# Tuning a nanobody against a nucleotidyltransferase domain

Our starting design was a nanobody that lay across helices and strands of its target, a nucleotidyltransferase domain-containing protein. Every structure and binding change we'll see came from computation, and none was measured in the lab.

Target sequence: MGAQRVVLFGSAARGNAGLSSDLDLLVVWDTPLDFLERTVEAYRRLQPRVALDLLVYTPAEMERLAGRPFIQRALEEGKVLYES

Starting nanobody: QVQLQESGGGVVGPGGSLRLACAFSGRTARKFDFAWFRQTPGEERDFVAAISSDGSTTSYGDFVEGRFTITRDNAKNTVNLQMNFLKPEDTADYYCAAIEWREGGMSRMYWGQGTQVTVSS

Backbone model:
Amino acid sequence: MGAQRVVLFGSAARGNAGLSSDLDLLVVWDTPLDFLERTVEAYRRLQPRVALDLLVYTPAEMERLAGRPFIQRALEEGKVLYES
Amino acid sequence: QVQLQESGGGVVGPGGSLRLACAFSGRTARKFDFAWFRQTPGEERDFVAAISSDGSTTSYGDFVEGRFTITRDNAKNTVNLQMNFLKPEDTADYYCAAIEWREGGMSRMYWGQGTQVTVSS
Repeated sequence: MGAQRVVLFGSAARGNAGLSSDLDLLVVWDTPLDFLERTVEAYRRLQPRVALDLLVYTPAEMERLAGRPFIQRALEEGKVLYES
Repeated sequence: QVQLQESGGGVVGPGGSLRLACAFSGRTARKFDFAWFRQTPGEERDFVAAISSDGSTTSYGDFVEGRFTITRDNAKNTVNLQMNFLKPEDTADYYCAAIEWREGGMSRMYWGQGTQVTVSS
């Protein structure tokens, strides 16, 4: 997968992944695809076998949106699974 | 409880047409984006088409080459894929998927069980 960074966040990142836990992933991916297109492509490439909540931002969007509380919480609690 | 049920698959000759339908239930379809994917045995899933919740944005996989059209009818809670000029390589199981958008652009995907399309040579 051509992503620059993959961050696990939410309950799984905090060690609270249980029987009904969803995975929450933030993918930073430098791509010209629009928001719907890159999200669909990410699901295609990941082929998740468990419930997956997915957020796909470009690096430019990450710079612009890093100040928002939701993103700050995800990064503060998150575990980097991959970084190029 | 989101449920997706595909229909409209079948057998058709090369150059033929089929119209797939995806019935959405359990929740209001208006808040969901939808997509079609396909898979042949032993291969990875391929993206076919996607349509935004208001219908204003559509996207297609490169192999579609203008032959397929995705539409939605929120009053009927259905999504359709019109497939024209079918080729043997279009033979696959076709899956409908619903994409729920949440806070911050977070997404969740729900899958149907698939409908078989066979294009006999």

Residues are numbered sequentially along each chain, not by an antibody scheme. The binder's CDR3 loop made most of the contacts. Its W101 rested on the target's helical F35, L36 and T39, its M106 and S107 ran along the strand around target L54, and its R102 and R108 met acidic side chains. Framework residues F37 and F47 covered target V40 and R44, while CDR1 and CDR2 reached target L36 and E37.

Each candidate carried one or two binder mutations and was compared with the running best, initially this design.

## 1. M106S and S107L

We began with two neighbors in CDR3. M106 lay against target F9, D53, L54, L55 and F70, and S107 hydrogen-bonded to target Y43 and the backbone of L54. Computed against the running best, the pair was negative for binding.

The candidate had no reliable placement on the target. Losing either a hydrophobic side chain or a hydrogen-bonding hydroxyl could have been responsible.

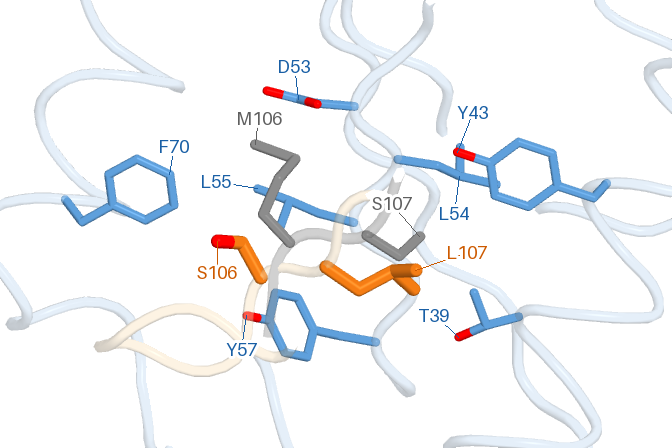
M106S and S107L near target Y43, D53, L54, L55 and F70, with old side chains in gray, new ones in orange and target residues in blue. These views use one predicted model apiece and draw its polar contacts as dashes; the text counts only contacts that most of the models share.

## 2. M106L

Next, leucine alone replaced the methionine that spanned target F9, F70 and the strand. This variant's predicted engagement with the target remained steady, so it was not adopted.

L106 kept target D53, L54 and L55 but let go of F9 and F70. Meanwhile, binder E103 picked up F70 and binder R108 leaned against D53. A shorter hydrophobic side chain apparently sufficed here.

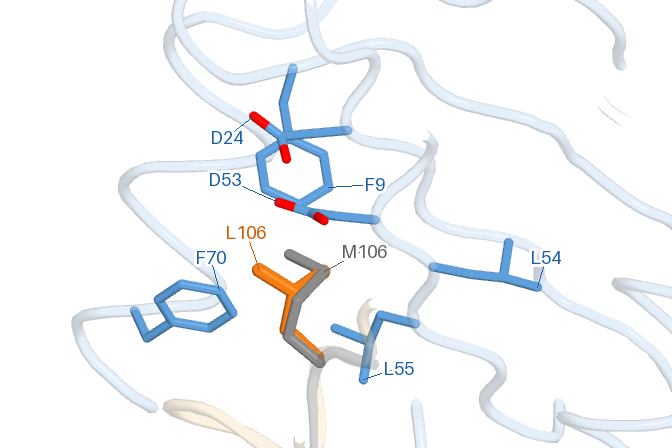
M106L among target F9, D53, L54, L55 and F70.

## 3. G104Y and S107A

In CDR3, G104 offered a backbone hydrogen bond to target Y57, while S107 bonded to target Y43 and L54. For the binder in complex with the target, G104Y with S107A was predicted to reduce affinity.

No dependable complex emerged. The added ring might have crowded the loop, or the missing hydroxyl might have loosened it; this candidate could not tell us which.

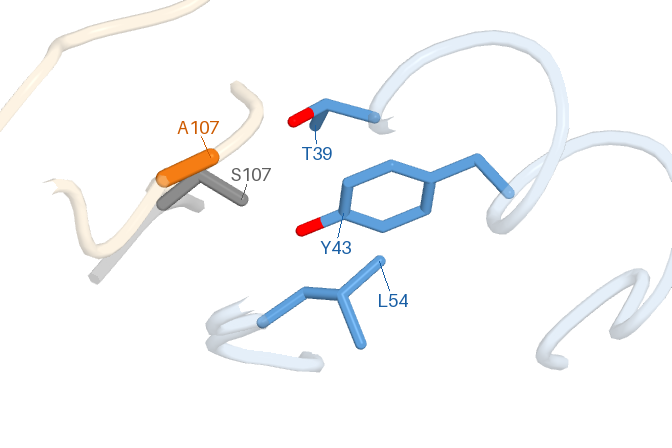
S107A beside target T39, Y43 and L54.

## 4. S107W

Here the serine bonded to target Y43 and L54 became tryptophan, with nothing else changed. Our model estimated that S107W diminished binding.

The binder's position became uncertain. Serine had held L54 through both its backbone and its hydroxyl, and a bulky indole probably could not reproduce that close fit.

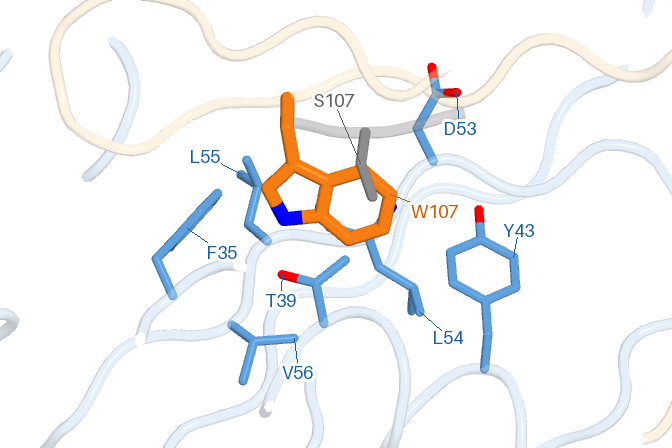
S107W with target F35, T39, Y43 and the strand from D53 to V56.

## 5. D33S and A50Q

Now we move to D33 in CDR1 and A50 in CDR2, both of which touched target L36. Binding-wise, the D33S and A50Q variant was predicted to be essentially unchanged, and the starting design stayed.

Both new residues still met L36. The longer Q50 also reached target E37, while binder S59 lost touch with it, so the pair seems merely to have redistributed contacts.

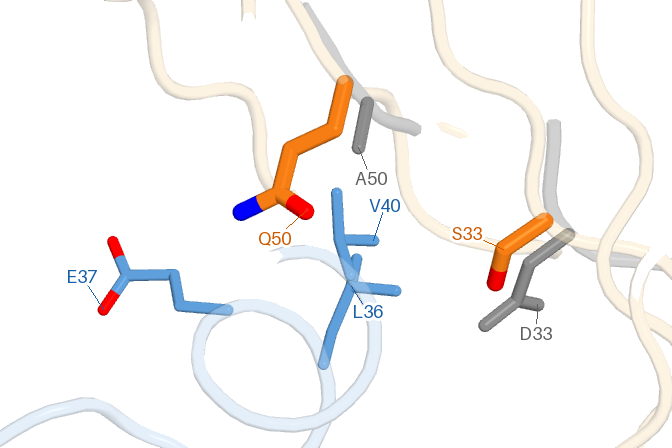
D33S and A50Q near target L36, E37 and V40.

## 6. D33S and G104M

This candidate again changed D33, beside target L36, along with G104, whose backbone bonded to target Y57. Computed against the running best, the pair was positive for binding. It became the new running best, carrying both mutations forward.

S33 only grazed L36. M104 kept the Y57 bond and laid its side chain against target L65, R68, F70 and I71. A flexible, nonpolar methionine suits such a largely hydrophobic patch, which glycine could not reach. That is a plausible explanation, but neither mutation was tried alone, so we cannot assign the credit.

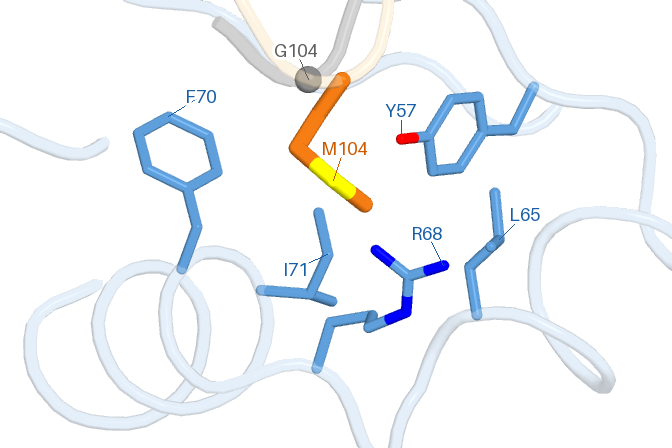
G104M with target Y57, L65, R68, F70 and I71.

## 7. S33Y and S59G

In the running best, S33 brushed target L36, and S59 in CDR2 touched and hydrogen-bonded to target E37. With S33Y and S59G, predicted engagement with the target faded sharply.

The model found no convincing arrangement. Tyrosine may have been too large beside the helix, and glycine removed a hydrogen bond while adding flexibility. Their effects could not be separated.

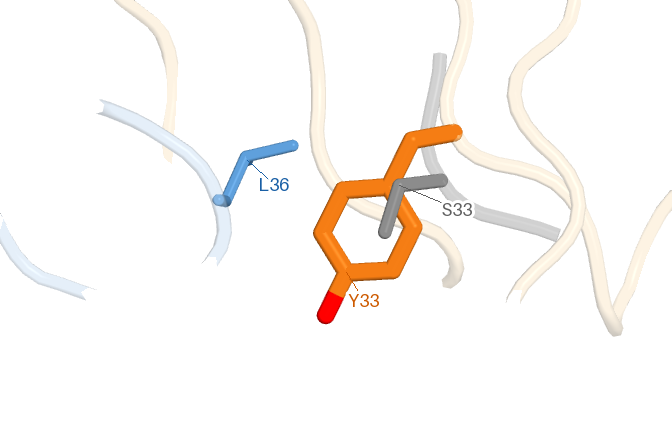
S33Y next to target L36.

## 8. S59K

Lysine then replaced that same serine, the partner of target E37. For the binder in the complex, S59K was predicted to be affinity-neutral, and it was left behind.

K59 stayed against E37 and formed salt bridges with it and with target D34. The charges matched, but exposed salt bridges often gain little over the interactions with water they replace, which may be why nothing improved.

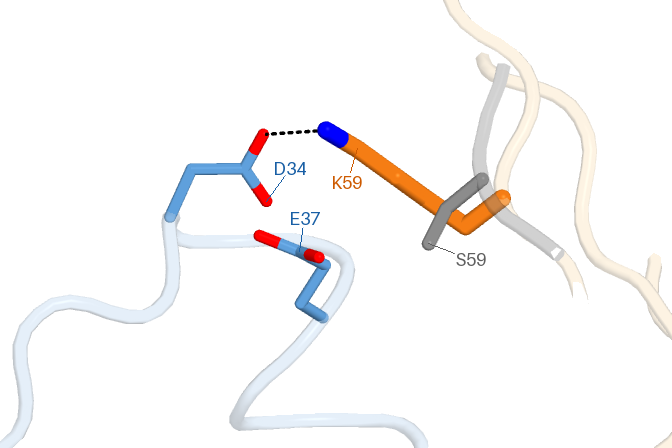
S59K with target D34 and E37.

## 9. M106P

Back in CDR3, proline replaced M106, which contacted target F9, F70 and D53 through L55. Our model estimated that M106P greatly diminished binding.

No trustworthy pose remained. Since leucine had been tolerated, the likely trouble was proline's ring, which shortens the side chain's reach and constrains the backbone just where S107 paired with the target strand.

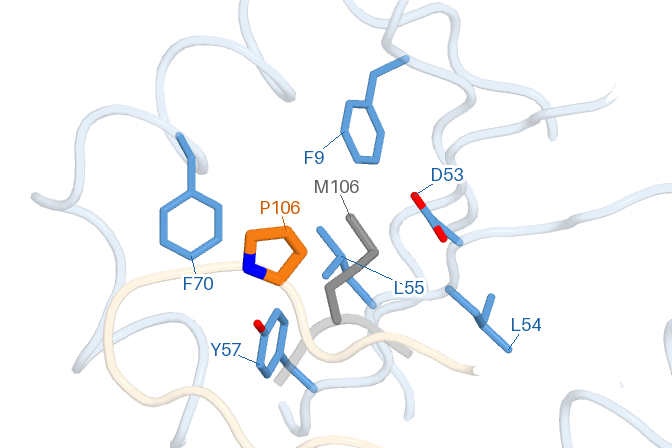
M106P near target F9, D53, L54, L55, Y57 and F70.

## 10. S107V

This time valine took the place of the serine that bonded to target Y43 and L54. Binding-wise, the S107V variant was predicted to be severely impaired.

The complex could not be modelled with confidence. Valine is only modestly larger than serine, but it is branched and cannot donate a side-chain hydrogen bond, so both shape and polarity may have mattered.

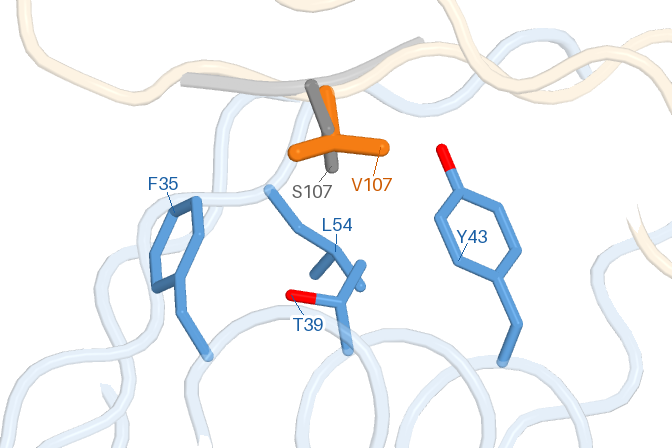
S107V among target F35, T39, Y43 and L54.

## 11. S107Y

Tyrosine offered a different hydroxyl in place of the one S107 presented to target Y43 and L54. Computed against the running best, S107Y was strongly negative for binding.

Again the binder had no well-defined placement. Tyrosine's hydroxyl sits at the far end of a ring, presumably too distant from the backbone to do serine's job.

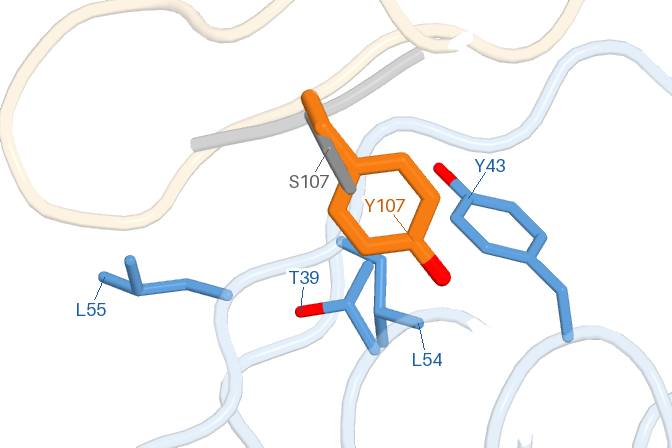
S107Y laid onto the earlier design's pose, with target T39, Y43, L54 and L55.

## 12. S33N

In CDR1, asparagine replaced the serine that skimmed target L36. The S33N variant's predicted engagement with the target faded.

N33 made similarly faint contact. Elsewhere, binder A50 lost L36 and binder M109 gained a backbone hydrogen bond to target Y43. These small shifts did not clearly explain the decline.

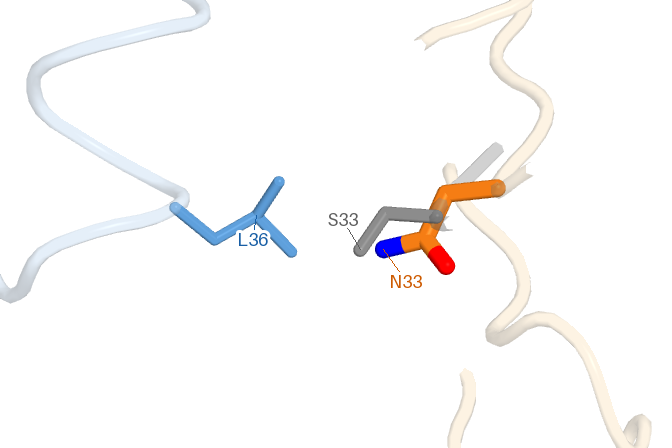
S33N beside target L36.

## 13. S107G and R108Q

Here S107, bonded to target Y43 and L54, changed together with R108, which formed salt bridges with target D22 and D53 and touched A51. For the binder in the complex, S107G with R108Q was predicted to reduce affinity substantially.

There was no credible pose to inspect. The pair removed both a hydroxyl and a positive charge facing the acidic residues, and either loss could have been costly.

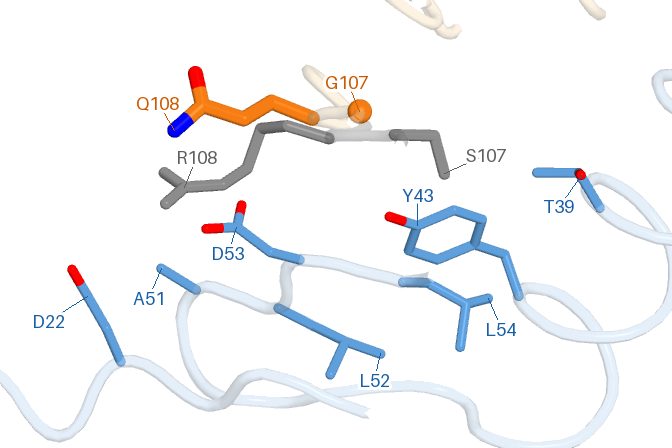
S107G and R108Q laid onto the earlier design's pose, with target D22, Y43, A51, D53 and L54.

## 14. S33D and S59T

This candidate restored aspartate at position 33, at the fringe of target L36, and put threonine in place of S59, which bonded to target E37. Our model estimated that the pair did not appreciably change binding, so the running best stood.

D33 sat against L36, and T59 touched E37 without the hydrogen bond. At target Y43, binder M109 gained a backbone bond while binder S107 lost its side-chain bond. That serine's link to Y43 therefore looked dispensable.

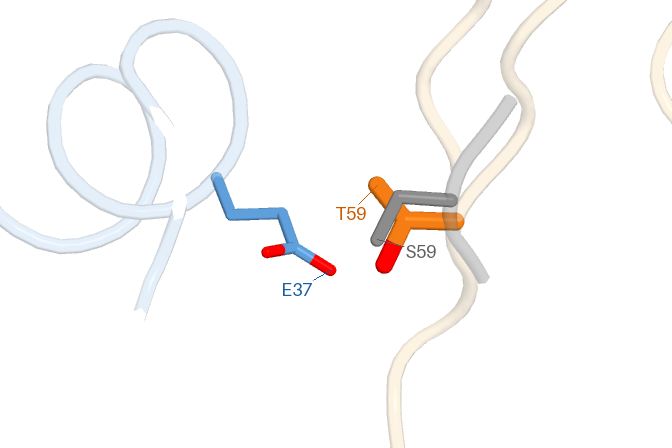
S59T next to target E37.

## 15. R102Y

Tyrosine next replaced R102, a CDR3 arginine in a salt bridge with target D53. Binding-wise, the R102Y variant was predicted to be about unchanged, and it was not kept.

Y102 made no persistent contact with the target. The lost bridge evidently contributed little, perhaps because binder R108 already supplied a partner for D53.

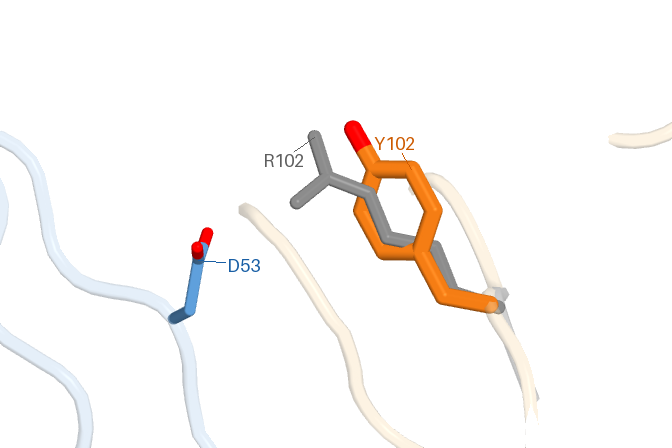
R102Y with target D53.

## 16. M109W

Farther along CDR3, M109 rested on target Y43, and this candidate made it tryptophan. Computed against the running best, M109W was strongly positive for binding, and it was carried forward as the new running best.

W109 covered target T39 and V40 as well as Y43. Its broad, flat ring probably buried more of the helix face than methionine could. Around it, binder D46 gained a salt bridge with target R44, binder E103 met F70, and binder R108 settled against D53. Binder S107 gave up its bonds to Y43 but held on to L54.

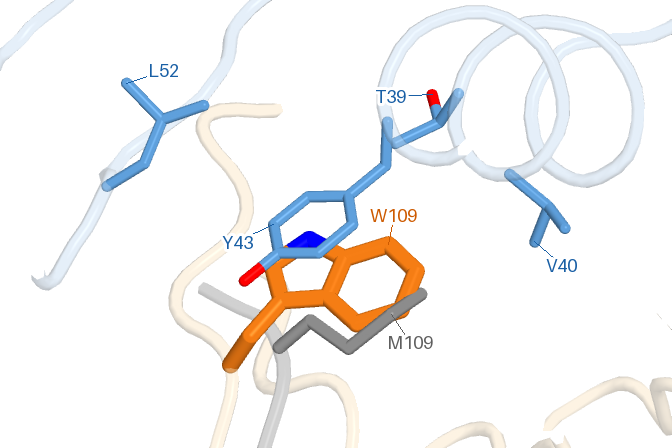
M109W with target T39, V40, Y43 and L52.

## 17. S107Y

With W109 in place, tyrosine was tried again at S107, which now bonded only to the backbone of target L54. The variant's predicted engagement with the target faded steeply.

This time the binder adopted a different pose. Y107 lay against target F35, L55 and Y57, and hydrogen-bonded to T39 and the backbone of V56. Those contacts came without the L54 pairing, suggesting that the ring could be housed only by abandoning a more favorable arrangement.

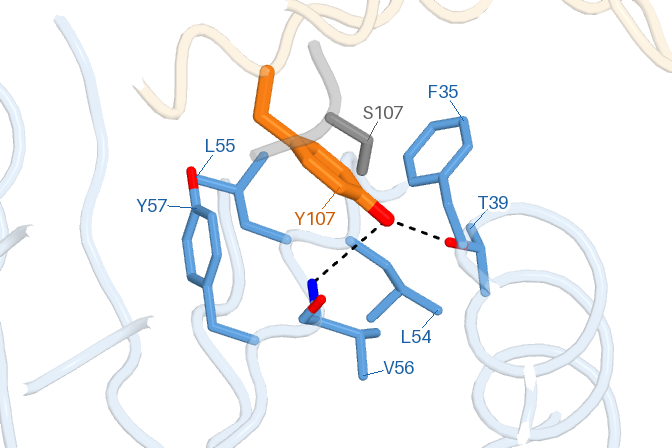
S107Y with the old binder laid onto the new pose, among target F35, T39, L54, L55, V56 and Y57.

## 18. M106L

Leucine was also revisited at M106, which now touched target F9, D24, D53, L54 and L55. For the binder in the complex, M106L was predicted to enhance affinity, and it became the running best.

L106 kept only D53, L54 and L55, so the contacts alone did not explain the gain. Perhaps the less flexible leucine suited the loop once its neighbors had changed. The same mutation had been neutral in the starting design, so its value depended on context.

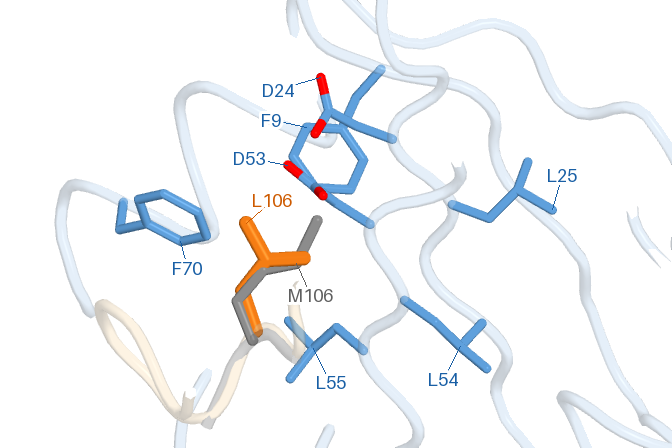
M106L near target F9, D24, D53, L54, L55 and F70.

## What this target wants

That last candidate was the best overall. It carried D33S, G104M, M106L and M109W, had a confidently modelled interface, and was predicted to bind far better than the start.

Final nanobody: QVQLQESGGGVVGPGGSLRLACAFSGRTARKFSFAWFRQTPGEERDFVAAISSDGSTTSYGDFVEGRFTITRDNAKNTVNLQMNFLKPEDTADYYCAAIEWREMGLSRWYWGQGTQVTVSS

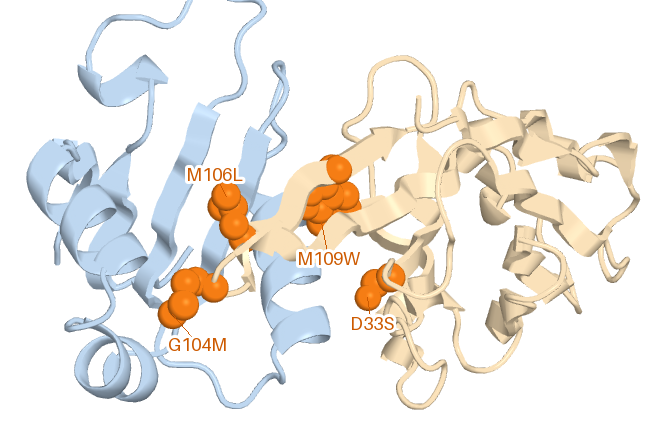
The whole final complex, with the target in pale blue, the binder in pale orange and side chains that differ from the start as orange spheres.

The predictions favored a CDR3 that pairs with the target's strand and covers the hydrophobic surfaces around it. They wanted serine at binder position 107, holding target L54 through backbone and hydroxyl. At 106 they favored an aliphatic side chain, ultimately leucine, and at 109 a large aromatic over target T39, V40 and Y43. Methionine at 104 reached the patch around target L65, F70 and I71, although its benefit was seen only together with D33S.

The best design also kept binder R108 facing target D22 and D53, binder W101 on the helix, and framework F37 and F47 over target V40 and R44. Their individual contributions were never isolated.

The predictions argued against replacing S107, putting proline at 106, or putting asparagine at 33. They were largely indifferent to adding salt bridges at 59 or removing the one at 102. What they favored most was broader hydrophobic coverage with the strand pairing left intact.